A helical protein surface that mixes greasy side chains with small hydroxyl groups and long, charged residues poses a problem of selective burial: a partner must cover the nonpolar patches without stranding the polar groups between them. The target here, a zinc ribbon domain-containing protein from Bacillota, presented such a surface to an 81-residue minibinder. All structures and binding effects described, however plausible, were computed rather than measured.

Target sequence: MDFFDTLGETVANAGKLVSSKTKEVAGATKLSFQISQEETKLRKAYAALGKAYYADHADDMPEQYAVYAADVKESIDRLDSLAKDRQILRNQKRCVNCGALMPNEDRFCGKCGAENEVLVKEERPEPEESAEEQKNGEDGAEKAEKECPVCHARVDAELLYCPDCGEKF

Starting binder sequence: PPKSEILATMLIFRPMKHRFENMLQRRRRARAAAAAAADDDEDADDAEEAADADEQIDNKLKYMIIFLDELLKILQPELNQ

Modelled complex:
């Protein structure tokens, strides 16, 4: 007897004022749960069968299954693309001292000034600077910059510490 | 059955239903938070197996909540008579 069966029996037993309606509801609810559970199991069994067959026969798929295989391939390709996009968005680290999110390339935390490991990524340098540097005023909130007095780096004006040298502003 | 016994039964079942509802809500929030903080796609098979186990537990909670709700709907009119 598993945990859910025990709870169902406990609730049914606690209803000592039980009419036939209570027993009828309990029976119907248990059947509805079992049907839902079995439907989930069936869906997963179909998925496992299809996954195994696709893994074995992706290169020699019979024509009668080609439309289903195409759907699978499209989803696999889309998932791969989304995973790469997600990895790009996650290219940030947390400061070891204060936990603030900071770019992987920054040496010092802009909020607390603590030195952090610089994580140099293997970014392709091919993006055309002129194409991506078109500052569209659509956002209307242009980021202010300031110059670090020690290292002369141009940084976000809101930072409390220079990310390149750690000097407090 | 006397109204005092109906009332006593409902006083047991209503808190029990709320406990299961809170439990289900907490589990869904925790799973959403874990998904937002999830690492990469390492161990995809383990992640799928864990998600299956979570789905089974949530489904059990869902149907226990449904059962208690239906039972309370039966008992409330008996108390009001």
């Amino acid at each position: 007897m598993d945990f859910f069966d025990t709870l169902g029996e406990t609730v049914a037993n606690a209803g000592k004022l039980v009419s036939s309606k209570t027993k009828e509801v309990a029976g119907a609810t248990k059947l509805s749960f079992q049907i839902s559970q079995e439907e989930t199991k069936l869906r997963k069994a179909y998925a496992a069968l299809g996954k195994a067959y696709y893994a074995d026969h992706a290169d020699d798929m019979p024509e009668q299954y080609a439309v289903y295989a195409a759907d699978v391939k499209e989803s696999i390709d889309r998932l791969d693309s989304l995973a790469k996009d997600r990895q790009i968005l996650r290219n940030q680290k947390r400061c070891v001292n204060c936990g603030a999110l900071m770019p992987n390339e920054d040496r010092f935390c802009g909020k607390c000034g603590a030195e952090n490991e610089v994580l140099v990524k293997e970014e392709r340098p091919e993006p055309e600077e002129s194409a991506e540097e078109q500052k569209n005023g659509e956002d209307g909130a242009e980021k202010a910059e300031k110059e670090c007095p020690v290292c002369h780096a141009r940084v976000d004006a809101e930072l409390l510490y220079c990310p390149d040298c750690g000097e407090k502003f | 059955p006397p109204k005092s016994e109906i009332l006593a039964t409902m006083l047991i079942f209503r808190p029990m239903k709320h406990r299961f509802e809170n439990m289900l809500q907490r589990r869904r929030r925790a799973r959403a938070a874990a998904a937002a903080a999830a690492d990469d796609d390492e161990d995809a098979d383990d992640a799928e197996e864990a998600a299956d186990a979570d789905e089974q537990i949530d489904n059990k909670l869902k149907y226990m909540i449904i059962f208690l709700d239906e039972l309370l709907k039966i008992l409330q009119p008996e108390l009001n008579q």

The binder comprised two helices joined by an acidic loop. Its first helix touched target Val11 and Leu17, while the second laid Tyr63 and Phe67 against the stretch from target Val25 to Ser36 and paired Asp52 and Glu55 with target Lys44. Each trial applied one or more swaps to the baseline, the best design up to that point.

The model suggested that the first trial, D52Y/F67P, left affinity lower than before, and the starting design was kept. Both swaps lay in the second helix, where Asp52 had formed a salt bridge with target Lys44 and Phe67 had covered target Val11, Val25, Ala26 and Thr29. No reliable pose emerged. Tyrosine lacks the charge and proline disrupts helices, so either could have been responsible.

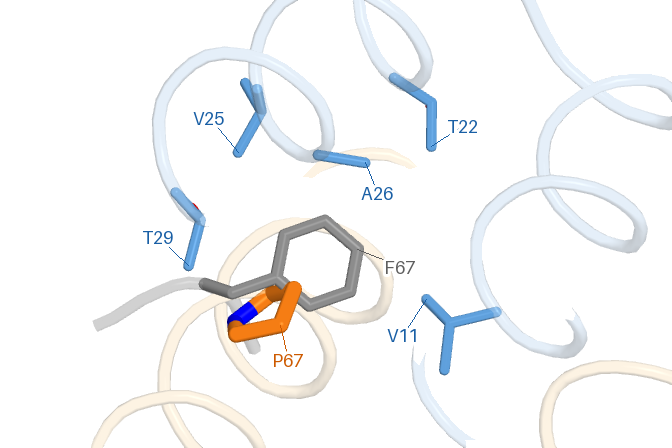
The F67P swap beside target Val11, Thr22, Val25, Ala26 and Thr29, with the old side chain gray, the new one orange and target residues blue. The close-ups each come from a single predicted structure, whose polar contacts are dashed; only those that persist from model to model count as bonds in the text.

In the D45E variant, the predicted interaction was roughly preserved, and the baseline stood. Asp45, in the second helix, had only grazed target Lys51, and glutamate found no lasting partner. In the binder's loop, Asp39 gained a salt bridge to target Arg94 as Asp40 lost one to Arg90, perhaps an even exchange.

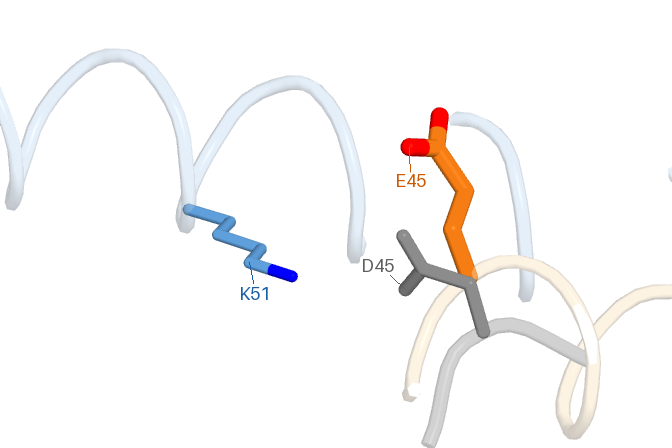
The D45E swap near target Lys51.

The interface of A35G/D39N/E55D/E78P was computed to be poorer than the baseline's, and the variant was dropped. Binder Ala35 and Asp39 had lacked steady contacts, Glu55 had paired with target Lys44, and Glu78 had brushed target Lys21. The complex could not be modelled with confidence, though a shortened acid and helical positions given over to glycine and proline were all plausible liabilities.

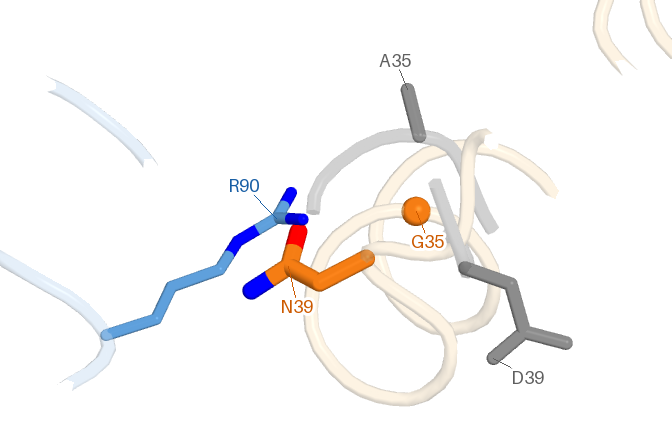
The D39N and A35G swaps, drawn with target Arg90.

With P2R/P77E, predicted engagement of the target improved, and this became the baseline. Neither proline, one near each end of the binder, had held a steady contact. Arg2 now lay against target Gly15, and Glu77 formed a salt bridge with target Lys21. The pose shifted, bringing binder Phe20 and Phe67 onto target Phe3. New contacts and more regular helix ends may both have helped.

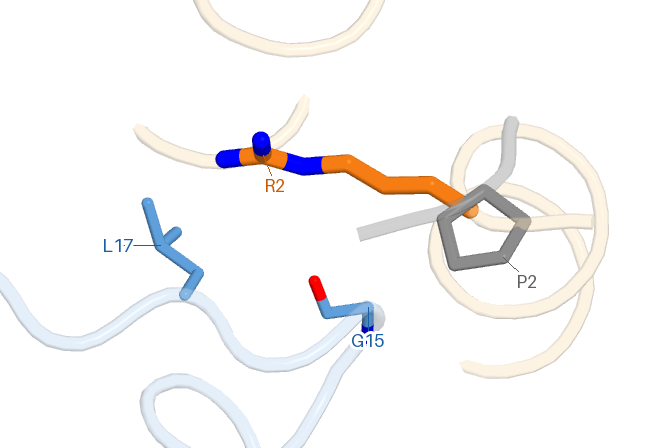
The P2R swap near target Gly15 and Leu17, with the old binder laid onto the new pose.

According to the model, Y63F/F67L left affinity far lower, and it was set aside. In the middle of the second helix, Tyr63 had rested on target Phe4, Ser32, Phe33 and Ser36, and Phe67 on a broad patch including target Phe3, Leu7 and Val25. Without a dependable pose, the loss of a hydroxyl could not be separated from the loss of a ring.

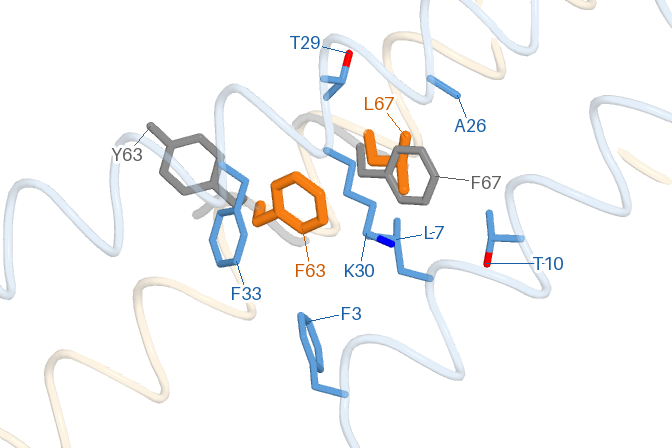
The Y63F and F67L swaps among target Phe3, Leu7, Thr10, Ala26, Thr29, Lys30 and Phe33.

In the Y63F variant, the computed interaction was greatly weakened, leaving the baseline in place. Removing the hydroxyl alone thus sufficed to leave the pose uncertain. Tyr63 had shown no hydrogen bond in this baseline, so its contacts did not explain the effect, although a polar group might suit the neighbouring target Ser32 and Ser36.

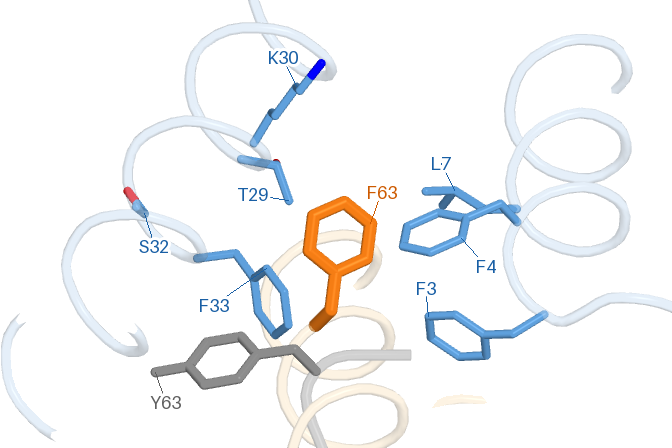
The Y63F swap among target Phe3, Phe4, Leu7, Thr29, Lys30, Ser32 and Phe33.

For E5K/A37F/M64L/L68A, the predicted interface was worse, and the swaps were discarded. In the first helix, Glu5 had hydrogen-bonded to the backbone of target Gly15, while Ala37 had no regular partner. In the second, Met64 and Leu68 had covered target Phe3, with Leu68 also reaching Leu7. No trustworthy pose resulted; charge reversal and thinner nonpolar packing were both possible causes.

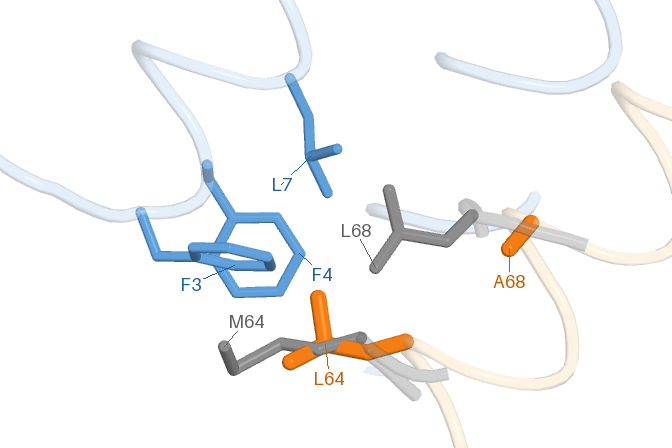
The M64L and L68A swaps beside target Phe3, Phe4 and Leu7.

The effect of N59L was a predicted gain in engagement, and it was carried forward. Asn59, in the second helix, had hydrogen-bonded to target Ser36; leucine instead packed against target Phe33, Ser36 and Gln37. Binder Gln56 also gained a hydrogen bond to target Gln37. Covering the aromatic ring was apparently worth more than the original polar contact.

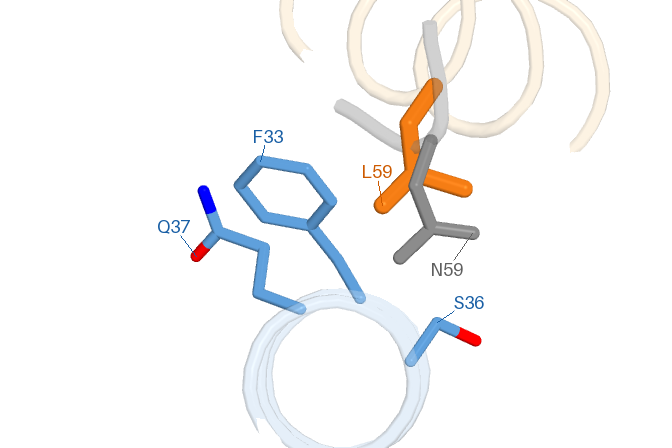
The N59L swap against target Phe33, Ser36 and Gln37.

The model indicated that D40E/Y63A left affinity much lower, so it was not retained. Asp40, in the loop, had no steady contact at this stage, whereas Tyr63 now hydrogen-bonded to target Ser36 besides packing around Phe33. The variant could not be placed reliably. Cutting the ring back to a methyl group was the likelier cause.

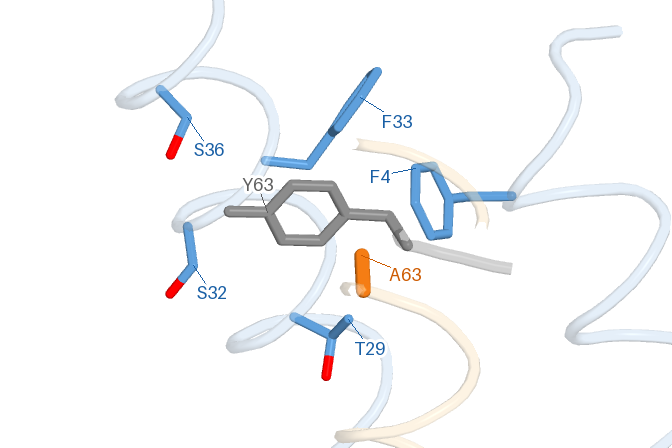
The Y63A swap beside target Phe4, Thr29, Ser32, Phe33 and Ser36.

In the E42D/Y63F variant, the modelled interaction was weakened, and the baseline remained. Loop position 42 held no steady contact with either acid. Phe63 still lay on target Ser32, Phe33 and Ser36, but lost the hydrogen bond to Ser36 and the contact with Phe4. This supported the inference that a purely nonpolar ring was insufficient there.

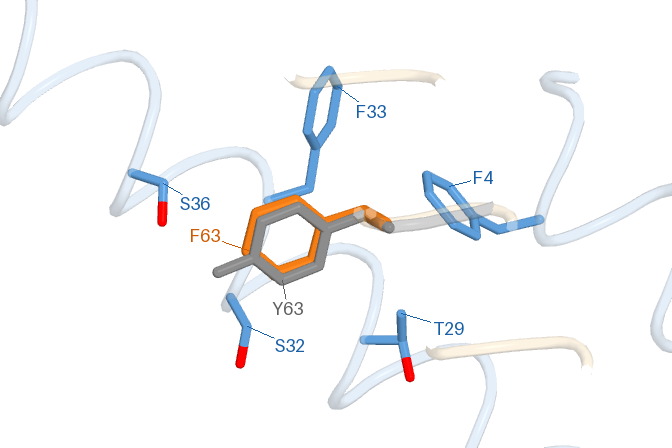
The Y63F swap beside target Phe4, Thr29, Ser32, Phe33 and Ser36.

The interface of F13Y/K60E was predicted to be better, making it the new baseline. In the first helix, Phe13 had packed on target Leu7, Thr10 and Val11; tyrosine kept Thr10 and hydrogen-bonded to target Asn13. In the second, Glu60 retained lysine's contact with target Phe33 and added Phe3. As the pose shifted, binder Arg2 hydrogen-bonded to the backbone of target Leu17, and Glu5 and Thr9 settled against that leucine. A better-seated first helix may explain the gain, though neither swap was tested alone.

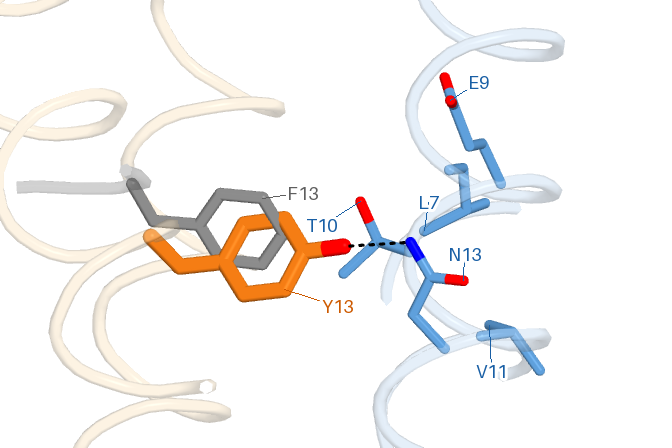
The F13Y swap near target Leu7, Glu9, Thr10, Val11 and Asn13.

With F67L/I74V, computed engagement was reduced, and the pair was rejected. Both swaps shrank side chains of the second helix. Leu67 kept target Ala26 and Thr29 and gained Phe4, but gave up Leu7, Thr10 and Val25; Val74 exchanged target Val18 and Val25 for Thr22. The binder moved, and Arg2, Glu5 and Thr9 lost their hold on target Leu17, which may have been the main cost.

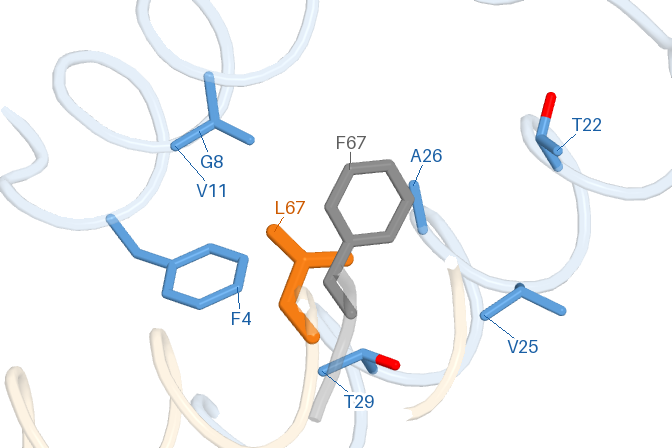
The F67L swap among target Phe4, Gly8, Val11, Thr22, Val25, Ala26 and Thr29.

The model suggested that T9Q/F20Y/Y63H/F67L left affinity higher, and all four swaps were adopted. In the first helix, Gln9 kept the contact with target Leu17 and took over the hydrogen bond to Asn13, while binder Tyr13 bonded to the backbone of target Thr10. Position 20 left target Met1 and merely grazed Thr6. His63 gave up tyrosine's bond to target Ser36 but hydrogen-bonded to Ser32 and the backbone of Phe33, consistent with a preference for a polar ring. Leu67 packed on target Leu7, Thr10, Val11 and Thr29. Leucine was therefore tolerated in this company, although no single swap could be credited.

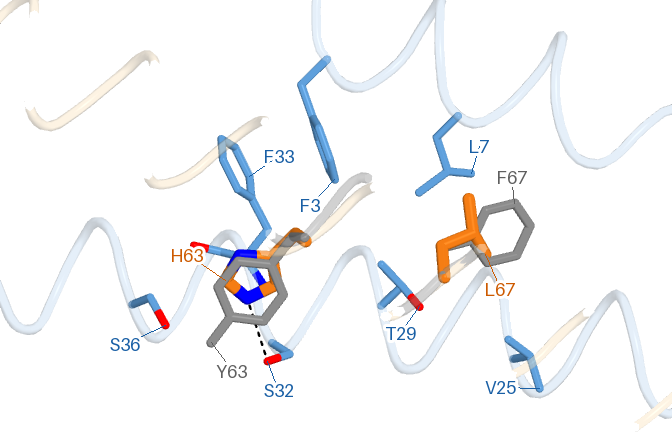
The Y63H and F67L swaps among target Phe3, Leu7, Val25, Thr29, Ser32, Phe33 and Ser36.

In the D41G/I74V variant, the predicted interaction was about the same, so the baseline was kept. Loop position 41 went from no steady contact to brushing target Arg94. Val74 retained target Val18 and Lys21 but released Val25, which binder Leu71 picked up. That compensation may have made the smaller side chain acceptable.

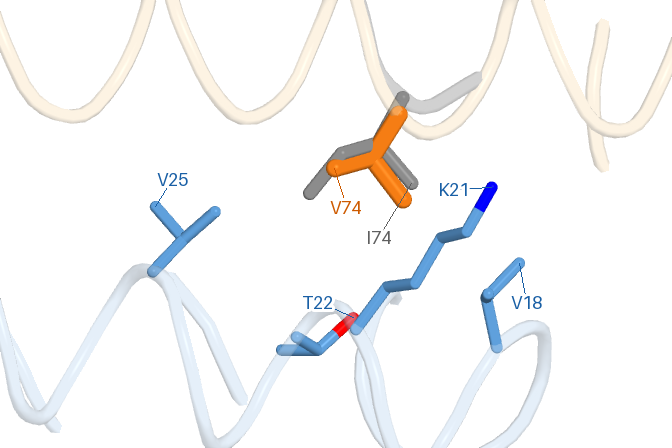
The I74V swap beside target Val18, Lys21, Thr22 and Val25.

The interface of Q56M was computed to be far worse, and glutamine stayed. Gln56, in the second helix, had hydrogen-bonded to target Gln37; methionine, similar in size but lacking the amide, only packed against Gln37 and Thr40. Binder Glu60 came close to the like-charged target Asp2, and Arg2, Gln9 and Tyr13 lost their hydrogen bonds. The amide may have held the whole binder in register.

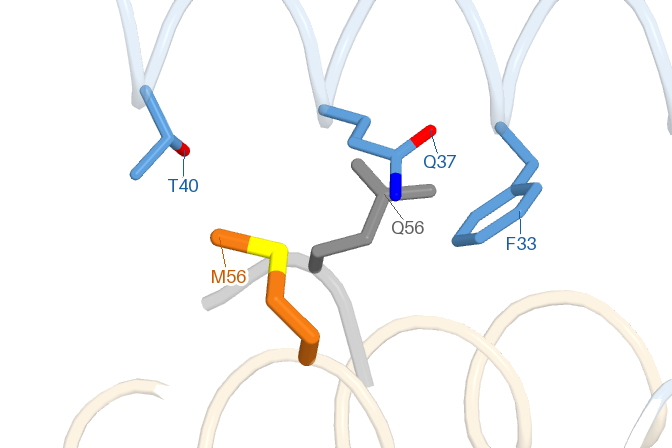
The Q56M swap near target Phe33, Gln37 and Thr40.

With A38R/D45E, predicted engagement fell sharply, and neither swap was kept. The backbone of Ala38, in the loop, had hydrogen-bonded to target Arg90, whereas Arg38 made no lasting contact and position 45 stayed unengaged. The pose shifted, and the same first-helix hydrogen bonds were lost. Since D45E had been neutral on an earlier baseline, suspicion fell on placing a positive charge near the target's arginines.

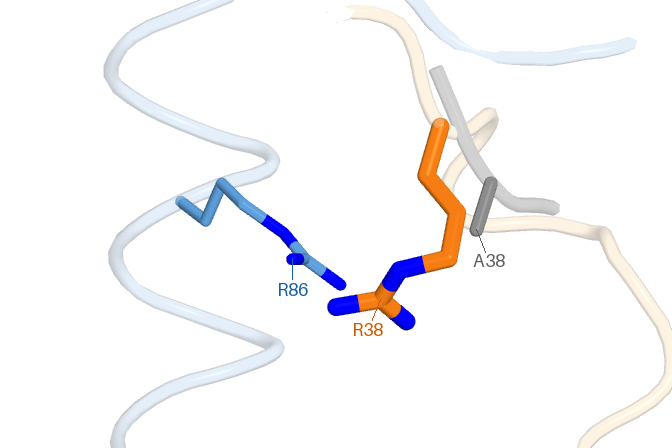
The A38R swap near target Arg86.

In the model, Q56F left affinity far lower, and the baseline was unchanged. The ring packed on target Gln37, Thr40 and Lys41 but could not reproduce the hydrogen bond to Gln37. The binder shifted, with Arg2 and Glu5 leaving target Leu17 and Gln9 losing its bond to target Asn13. As with methionine, nonpolar contact seemed a poor substitute for the amide.

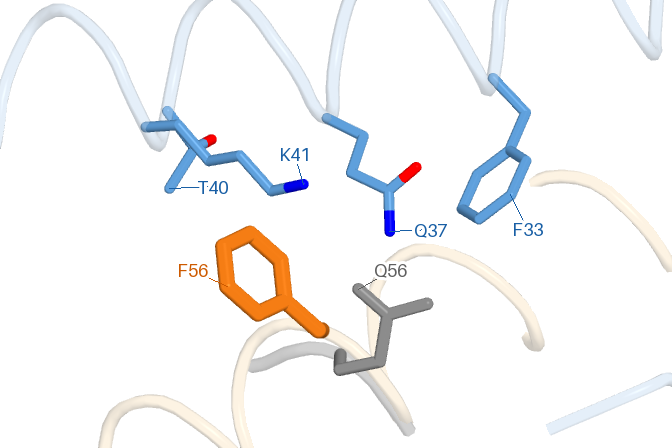
The Q56F swap near target Phe33, Gln37, Thr40 and Lys41.

In the R2K/L75E variant, the predicted interaction was severely weakened, and it was discarded. From opposite ends of the binder, Arg2 had hydrogen-bonded to the backbone of target Leu17 and Leu75 had packed against that residue. Neither replacement kept a steady contact, and in the altered pose binder Glu5 and Gln9 also left Leu17. Either swap might have loosened this grip.

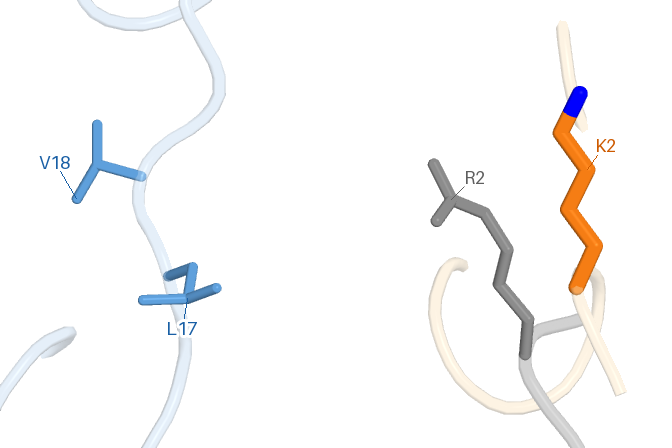
The R2K swap near target Leu17 and Val18.

The best design overall came from the thirteenth trial and carried P2R/T9Q/F13Y/F20Y/N59L/K60E/Y63H/F67L/P77E. Its interface was modelled with confidence, and it was predicted to bind far better than the starting design.

Final binder sequence: PRKSEILAQMLIYRPMKHRYENMLQRRRRARAAAAAAADDDEDADDAEEAADADEQIDLELKHMIILLDELLKILQEELNQ

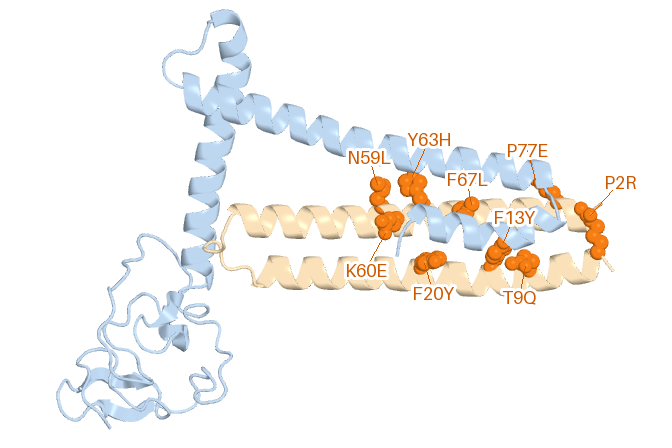
The whole final complex, with the target pale blue, the binder pale orange and side chains that differ from the start shown as orange spheres.

The predictions favored a nonpolar strip on the second helix, held in register by polar contacts. Leu59 covered target Phe33, while Met64, Leu67, Leu71 and Ile74 spanned the surface from target Phe3 to Thr29. Position 63 appeared to need a ring able to hydrogen-bond, tyrosine or histidine, near target Ser32 and Ser36, and position 56 an amide facing target Gln37. At one end, the favored design enclosed target Leu17 with Arg2, Glu5, Gln9 and Leu75, with Gln9 and Tyr13 bonding to target Asn13 and Thr10. Acids at binder positions 40, 52, 55 and 77 met target Arg86, Lys44, Arg43 and Lys21.

The clearest changes to avoid, on these predictions, were phenylalanine at position 63 and nonpolar residues at 56. Evidence from combined swaps also argued against alanine at 63, proline within the second helix, a positive charge at 38, and disturbing the residues around target Leu17.